# Editing a nanobody against a PepSY-like protein

The target is a PepSY-like domain-containing protein from Phaeodactylibacter sp., possibly just one domain of it, and the binder is a 121-residue nanobody.

Target sequence: MKILPLVTCFCLLSFWGTAGNGVIPQVVKDAFAQLYPDVDGVDVFWETDKEAVMATFKQHGQLSRAFFDKAGQWRETRIRLYYDQLPRLIRSFLEKQPHDADITFIGKVLRPDGSYIFRIESEFYEEVVIKLIDRQGLLLEEKRIPFTEGLEIY

Starting nanobody: EVQLVESGGGTVQPGGSLRLSCEVSGTTVSKQFLGWDRQAPGKQRELVATIYPVGLPNYADSVKGRFAISRDKDKNTVYLEMNNLKPEDTAVYYCDVPGVVDYSSDDGDSWGQGTQVTVSS

Predicted structure:
């Protein structure tokens, strides 16, 4: 199963399943429309679990996923990047990593404070490894999640 | 293709004011995440202010109450109004569009050349 969803943060009960299809709160749909007014609502794929509501959509040719809490507070947006779209310092960071890691996601993460960082997800043996890197290529955080704990997508 | 051009920098005395401008082409300012960064000599680039598509501005603590970010839809321009300037505000200021991927730049974090602000007596 490759395409599925996930975040986030280990510290937030970090694991979510791919199957939660609860009702999407209108307050979240309204918050999304304010952030992404050019995205037609019919082109948004909604998912939810216990902690989060997620909108998958396309913008400027890039697959993106916006994360909200159930009250409609925007938490972050992940913009998927391909390898040749990475800034040089982020690409240099990746070139120093073990070659046997299977990279499953690379993206830019926009946050409510206006800052952005880079997120790299990979599979290494039986773990999902998540690395957060700043704009200068400095590792900010690394998490390792056993494969049997749940699926992370994004 | 998105392009940004910064202007409005200069030299002022402490307590002075400046307004920076960023002319945007290739997208519309009302629909973008927009921001201003700055970089002082020998320091890393830091966030100064951001404005979201619906006018939700954020500011670094060091500039809150002194700086104001805004946009002008008719001129497709982002502004940074800087008041009560201090020597610590001396830096090159850069306009930014974080929500857009820059396919043409290997550095990935520079859209324009920036505009110099110098605060000195």
């Amino acid at each position: 199963m490759k395409i599925l969803p996930l975040v986030t943060c280990f510290c937030l009960l970090s694991f979510w399943g791919t199957a939660g299809n609860g009702v999407i709160p209108q307050v979240v749909k309204d918050a999304f429309a304010q952030l992404y007014p050019d995205v037609d609502g019919v082109d948004v794929f909604w998912e939810t679990d216990k902690e989060a509501v997620m909108a998958t959509f396309k913008q400027h040719g890039q697959l993106s996923r916006a994360f909200f809490d159930k009250a409609g507070q925007w938490r972050e947006t992940r913009i998927r990047l391909y390898y040749d779209q990475l800034p040089r310092l982020i690409r240099s960071f990746l070139e120093k990593q073990p070659h046997d890691a299977d990279i499953t996601f690379i993206g830019k993460v926009l946050r409510p404070d206006g800052s952005y960082i880079f997120r790299i997800e990979s599979e290494f043996y039986e773990e999902v490894v998540i690395k957060l890197i700043d704009r200068q290529g400095l590792l900010l955080e690394e998490k390792r999640i056993p494969f049997t704990e749940g699926l992370e997508i994004y | 293709e998105v392009q940004l051009v910064e202007s409005g920098g200069g030299t002022v005395q402490p307590g002075g004011s400046l307004r920076l401008s960023c002319e945007v082409s290739g997208t519309t300012v009302s629909k973008q995440f927009l921001g201003w960064d700055r970089q002082a000599p020998g320091k890393q680039r830091e966030l100064v202010a951001t404005i979201y598509p619906v006018g939700l501005p954020n500011y670094a603590d060091s500039v809150k109450g002194r700086f104001a970010i805004s946009r002008d839809k008719d001129k497709n321009t982002v502004y940074l109004e800087m008041n009560n300037l201090k020597p610590e505000d001396t830096a090159v200021y850069y306009c930014d569009v974080p929500g857009v991927v820059d396919y043409s730049s290997d550095d990935g974090d520079s859209w324009g050349q920036g505009t110099q602000v110098t605060v000195s007596s």

The site spans helices, strands and loops of the target. It includes the stretch from Q34 to D38, W74, the polar pair H60 and Q62, the segment from K108 to Y116, and the basic residues R88 and R135. Numbering is sequential along each chain and follows no antibody scheme.

All structures and binding outcomes here are computed predictions, with no measurements behind them. Each round edits the best design so far, called the parent, and is judged against it.

1. P98L replaces a CDR3 proline that rests against target Y116 and hydrogen-bonds through its backbone to target K108. The variant is predicted to bind worse and is dropped. Leucine keeps both contacts, but binder D106 loses its backbone hydrogen bond to target R88, which suggests that the edit disturbs the loop farther along.

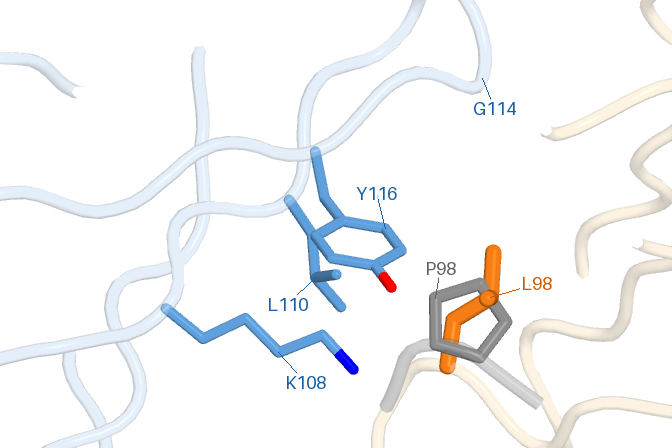
P98L is shown with target K108, L110, G114 and Y116, with the old side chain gray, the new one orange and target residues blue. In every panel, a dashed line is a polar contact in that particular model; the text counts only contacts that most of the models share.

2. K31N/F33I changes two CDR1 residues: the lysine forms a salt bridge with target D38, and the phenylalanine sits against target L35, Y36 and W74. Predicted binding is about the same, so the parent stays. N31 hydrogen-bonds to target D38 and touches target P37, while I33 only grazes the hydrophobic patch and binder P53 loses target L35. A gain at one position could be masking a loss at the other.

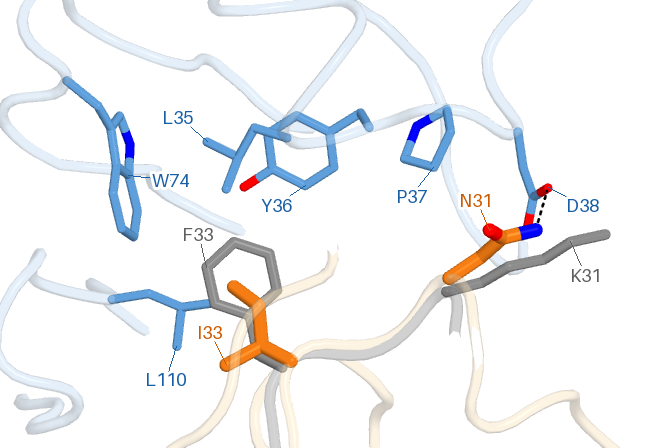
K31N/F33I is shown with target L35, Y36, P37, D38, W74 and L110.

3. V100I adds one carbon to a CDR3 side chain lying against target H60. It outperforms the parent in silico and is carried forward. Isoleucine contacts the same histidine, although binder Q32 loses its hydrogen bond there. The slightly larger aliphatic group probably fits the histidine ring more closely.

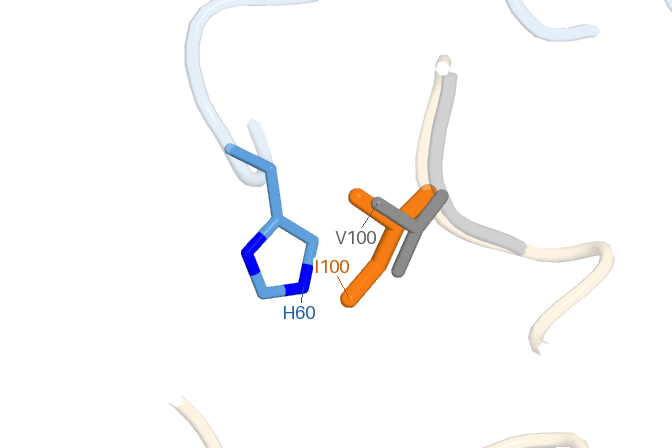
V100I is shown beside target H60.

4. D109G removes a CDR3 carboxylate that hydrogen-bonds to target Y116 and pairs with target R135. This design is predicted to bind worse and is set aside. Glycine reaches target Y116 through its backbone, but the salt bridge is gone, and binder V101 loses target Q62 and Q85. A new backbone bond from binder D106 to target L89 apparently cannot make up for the missing side chain and a possibly looser loop.

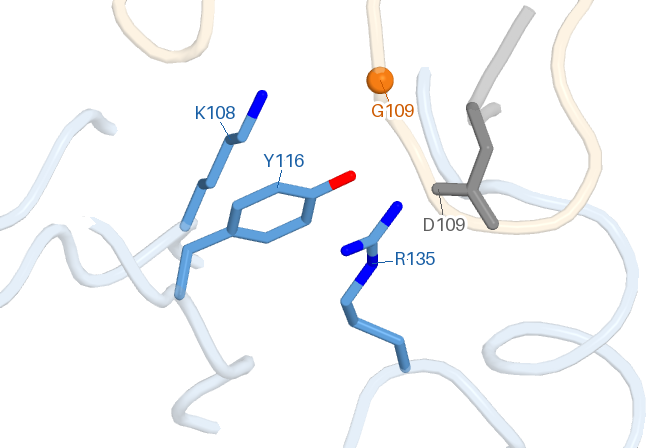
D109G is shown with target K108, Y116 and R135.

5. T50H/V101Y puts rings in place of a CDR2 threonine touching target G114 and a CDR3 valine nestled among target Q62, L81 and Q85. The pair underperforms badly in silico, and the parent is retained. No reliable pose emerges, so there are no new contacts to read. Crowding is plausible, though either edit could be responsible.

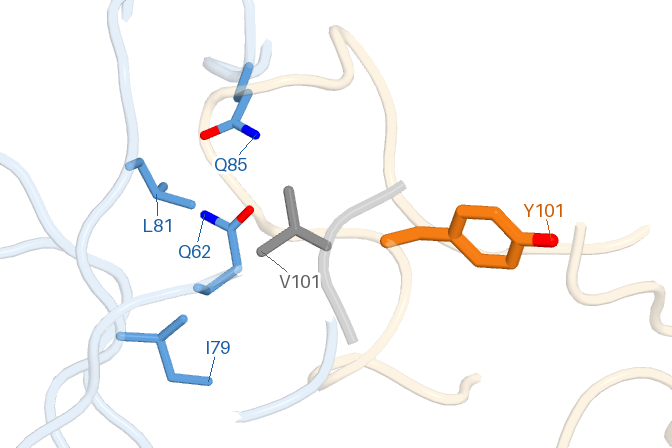
V101Y is laid onto the parent's pose, with target Q62, I79, L81 and Q85.

6. G99Y gives a large side chain to a CDR3 position that only brushes target Q59, H60, I79 and L110. The variant is predicted to bind far worse and is discarded. It cannot be placed on the target with confidence. The glycine probably lets the loop pass close to the surface, or adopt a backbone shape that other residues resist.

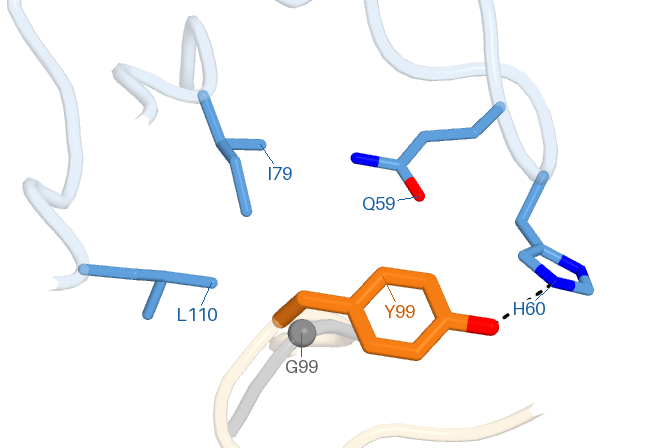
G99Y is shown with target Q59, H60, I79 and L110.

7. Y52L exchanges a CDR2 tyrosine that contacts target W74, P112 and G114 and hydrogen-bonds to the backbone of target R111 and G114. The prediction is essentially unchanged, and the parent stays. Leucine retains only target W74, while binder T50 gains a hydrogen bond to the backbone of target D113. Covering the tryptophan may matter more than the tyrosine's polar contacts.

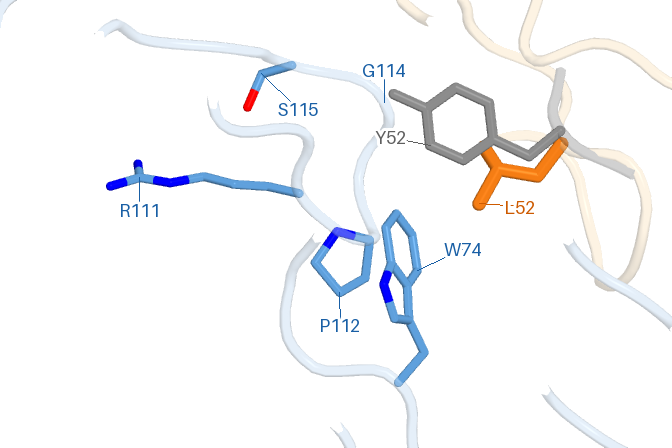
Y52L is shown with target W74, R111, P112, G114 and S115.

8. I100R swaps the isoleucine against target H60 for a long, positively charged side chain. It underperforms the parent by a wide margin in silico and is not kept. R100 makes a backbone hydrogen bond to target K108 but no longer lies against the histidine. Lost nonpolar contact is a likely cause, perhaps compounded by placing a positive charge near that lysine.

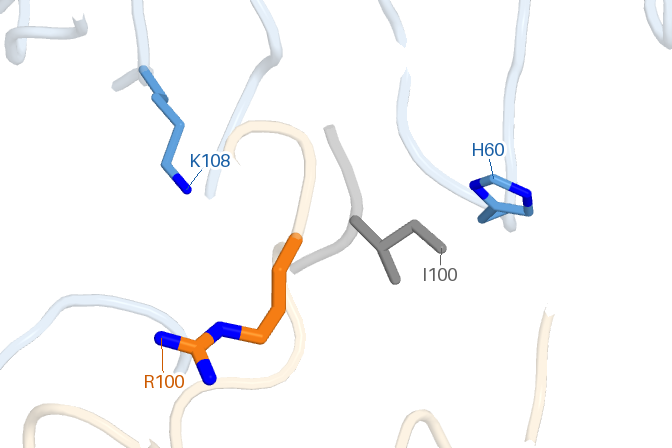
I100R is shown with target H60 and K108.

9. Y52M puts a flexible, nonpolar side chain where the tyrosine meets target W74, P112 and G114. Predicted binding is level with the parent, which is retained. Methionine holds only target W74, and elsewhere binder Y103 gains a hydrogen bond to target Q85. As with leucine, a hydrophobic contact with the tryptophan seems sufficient.

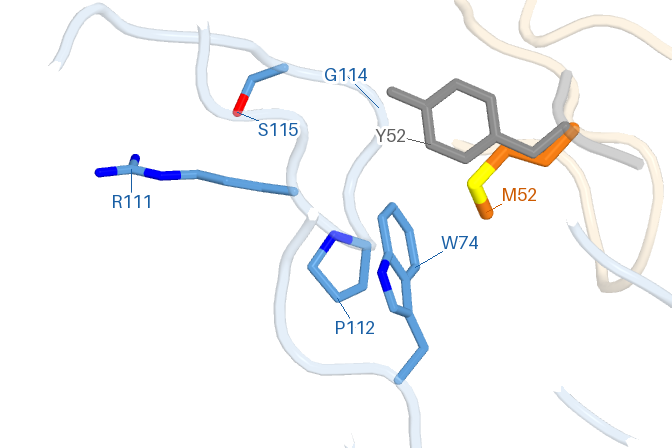
Y52M is shown with target W74, R111, P112, G114 and S115.

10. V54N/D109G alters a CDR2 valine touching target Q34 along with the aspartate that engages target Y116 and R135. The combination is predicted to bind worse and is dropped. N54 adds a hydrogen bond to target Q34, G109 again forfeits the salt bridge, and several hydrogen bonds to the target backbone rearrange around CDR2. Since D109G underperforms alone, it may well explain this result, leaving the effect of V54N open.

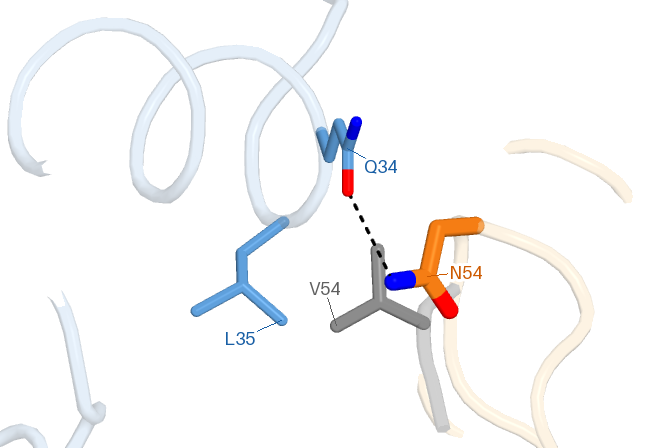
V54N is shown with target Q34 and L35.

11. D109W replaces the same aspartate, the partner of target Y116 and R135, with a large aromatic residue. The two designs perform about equally in silico, so the aspartate stays. Tryptophan gives up the polar bonds but spreads across target P87, Y116, F118 and R135. Broad packing can apparently stand in for the salt bridge, whereas glycine offers neither.

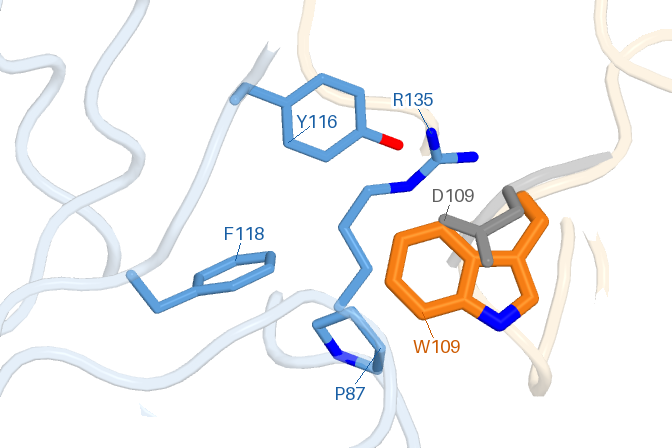
D109W is shown with target P87, Y116, F118 and R135.

12. F33P/G99R changes the phenylalanine seated on target L35, Y36, W74 and L110, and the glycine skimming target Q59, H60, I79 and L110. Predicted binding is far worse, and the parent stands. The modelled complex is too uncertain to assign contacts. Proline removes the aromatic ring and constrains CDR1, while arginine may crowd position 99 as tyrosine seems to, but the two effects cannot be separated.

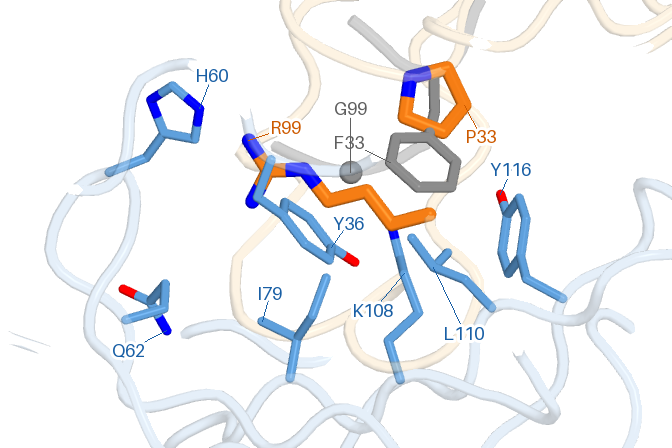
F33P/G99R is laid onto the parent's pose, with target Y36, H60, Q62, I79, K108, L110 and Y116.

13. K31N/Q32E edits the CDR1 lysine that touches target P37 and pairs with target D38, plus a glutamine that scarcely reaches target H60. This variant is predicted to bind better and becomes the parent. N31 keeps both neighbours, trading the salt bridge for a hydrogen bond, and E32 hydrogen-bonds to target H60. A carboxylate is a good partner for histidine and may explain the gain, although neither edit is tested alone.

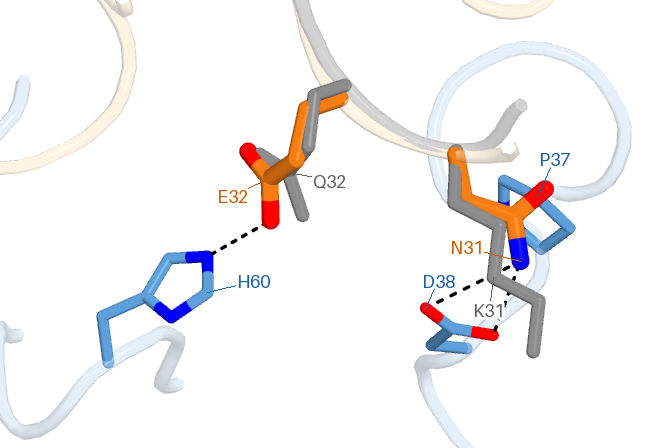
K31N/Q32E is shown with target P37, D38 and H60.

14. V54N/P57T changes two CDR2 residues, the valine against target Q34 and a proline with no persistent target contact. The pair outperforms the parent in silico, and both edits are carried forward. N54 stays against target Q34 and adds a backbone-to-backbone hydrogen bond with it, while T57 still makes no lasting contact. Elsewhere binder D106 gains a salt bridge to target R91, and binder N31 and Y52 each lose a hydrogen bond. Removing the proline may let the loop settle differently, but the credit belongs to the pair.

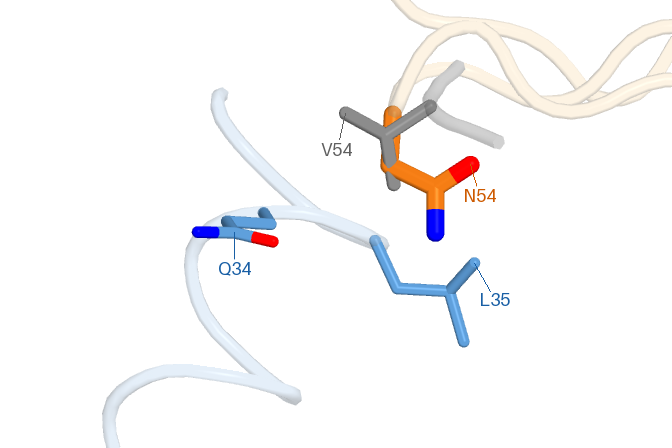
V54N is shown beside target Q34 and L35.

15. D96S/P98R replaces a CDR3 aspartate at the fringe of target Y116 and R135, and the proline contacting target K108 and Y116. There is no clear change in predicted binding, so neither edit is kept. S96 has no stable partner, while R98 preserves the proline's contacts and hydrogen-bonds to the backbone of target G114. Other contacts appear, but binder T50 loses target G114 and binder Y52 loses its bonds to the target backbone, so gains and losses may cancel.

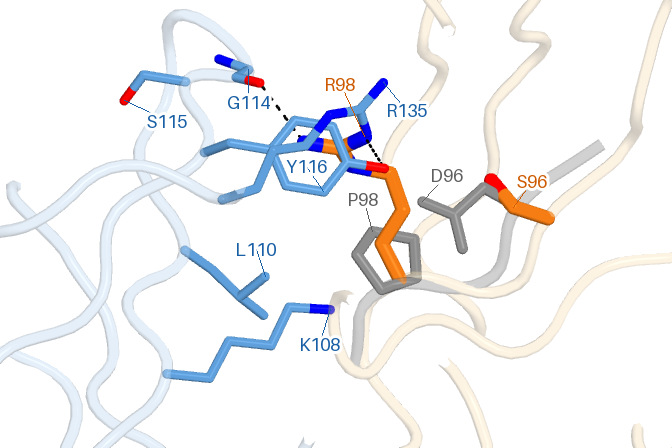
D96S/P98R is shown with target K108, L110, G114, S115, Y116 and R135.

16. N54W substitutes tryptophan for the asparagine that touches target Q34 and bonds to its backbone. The variant is predicted to bind far worse and is rejected. W54 lies against target Q34 and L35, but the backbone bond disappears, as do the contact of binder P53 with target P37 and the salt bridge from binder D106 to target R91. Despite a few new contacts elsewhere, the bulky ring probably shifts how the nanobody sits.

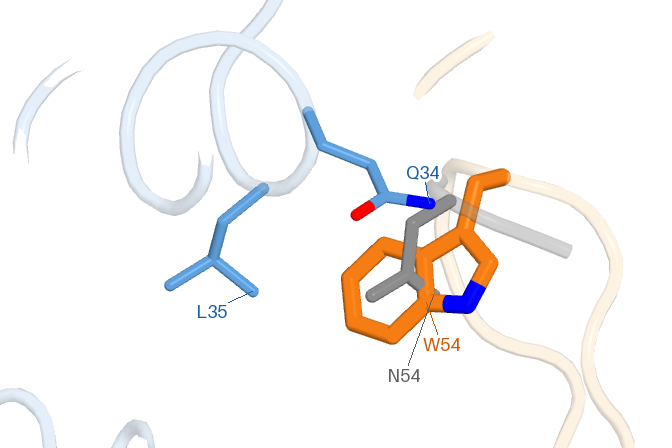
N54W is shown with target Q34 and L35.

The best design overall comes from round 14 and carries K31N/Q32E/V54N/P57T/V100I. It is predicted to bind far better than the starting nanobody, and its interface is modelled with confidence.

Final nanobody: EVQLVESGGGTVQPGGSLRLSCEVSGTTVSNEFLGWDRQAPGKQRELVATIYPNGLTNYADSVKGRFAISRDKDKNTVYLEMNNLKPEDTAVYYCDVPGIVDYSSDDGDSWGQGTQVTVSS

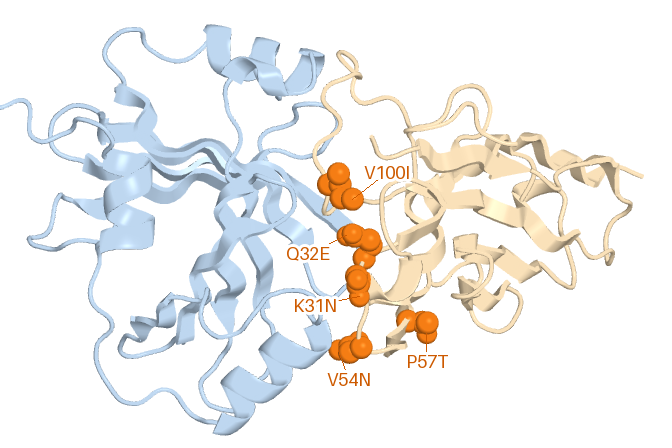
The whole final complex is shown with the target pale blue, the binder pale orange and the side chains that differ from the start as orange spheres.

For this target, the predictions favor well-fitted nonpolar contacts with polar partners around them. In the binder's CDR3, that means isoleucine at 100 against target H60, next to an unchanged G99 and V101. Position 109 appears to need a side chain that engages target Y116 and R135, whether by aspartate's polar bonds or tryptophan's packing. Binder F33 covers the patch around target L35 and W74, and position 52 can meet that tryptophan with tyrosine, leucine or methionine.

The favored polar edits come as pairs: N31 with E32, facing target D38 and H60, and N54 with T57, of which only N54 meets target Q34. The model also places binder D37 against target R135, binder Y103 against target Q62 and Q85, and binder D106 against target R88 and R91, although no edit tests these positions.

The predictions argue most strongly against arginine at binder position 100, tyrosine at 99 and tryptophan at 54, along with the pairs T50H/V101Y and F33P/G99R. Glycine at 109 and leucine at 98 carry smaller but clear predicted costs.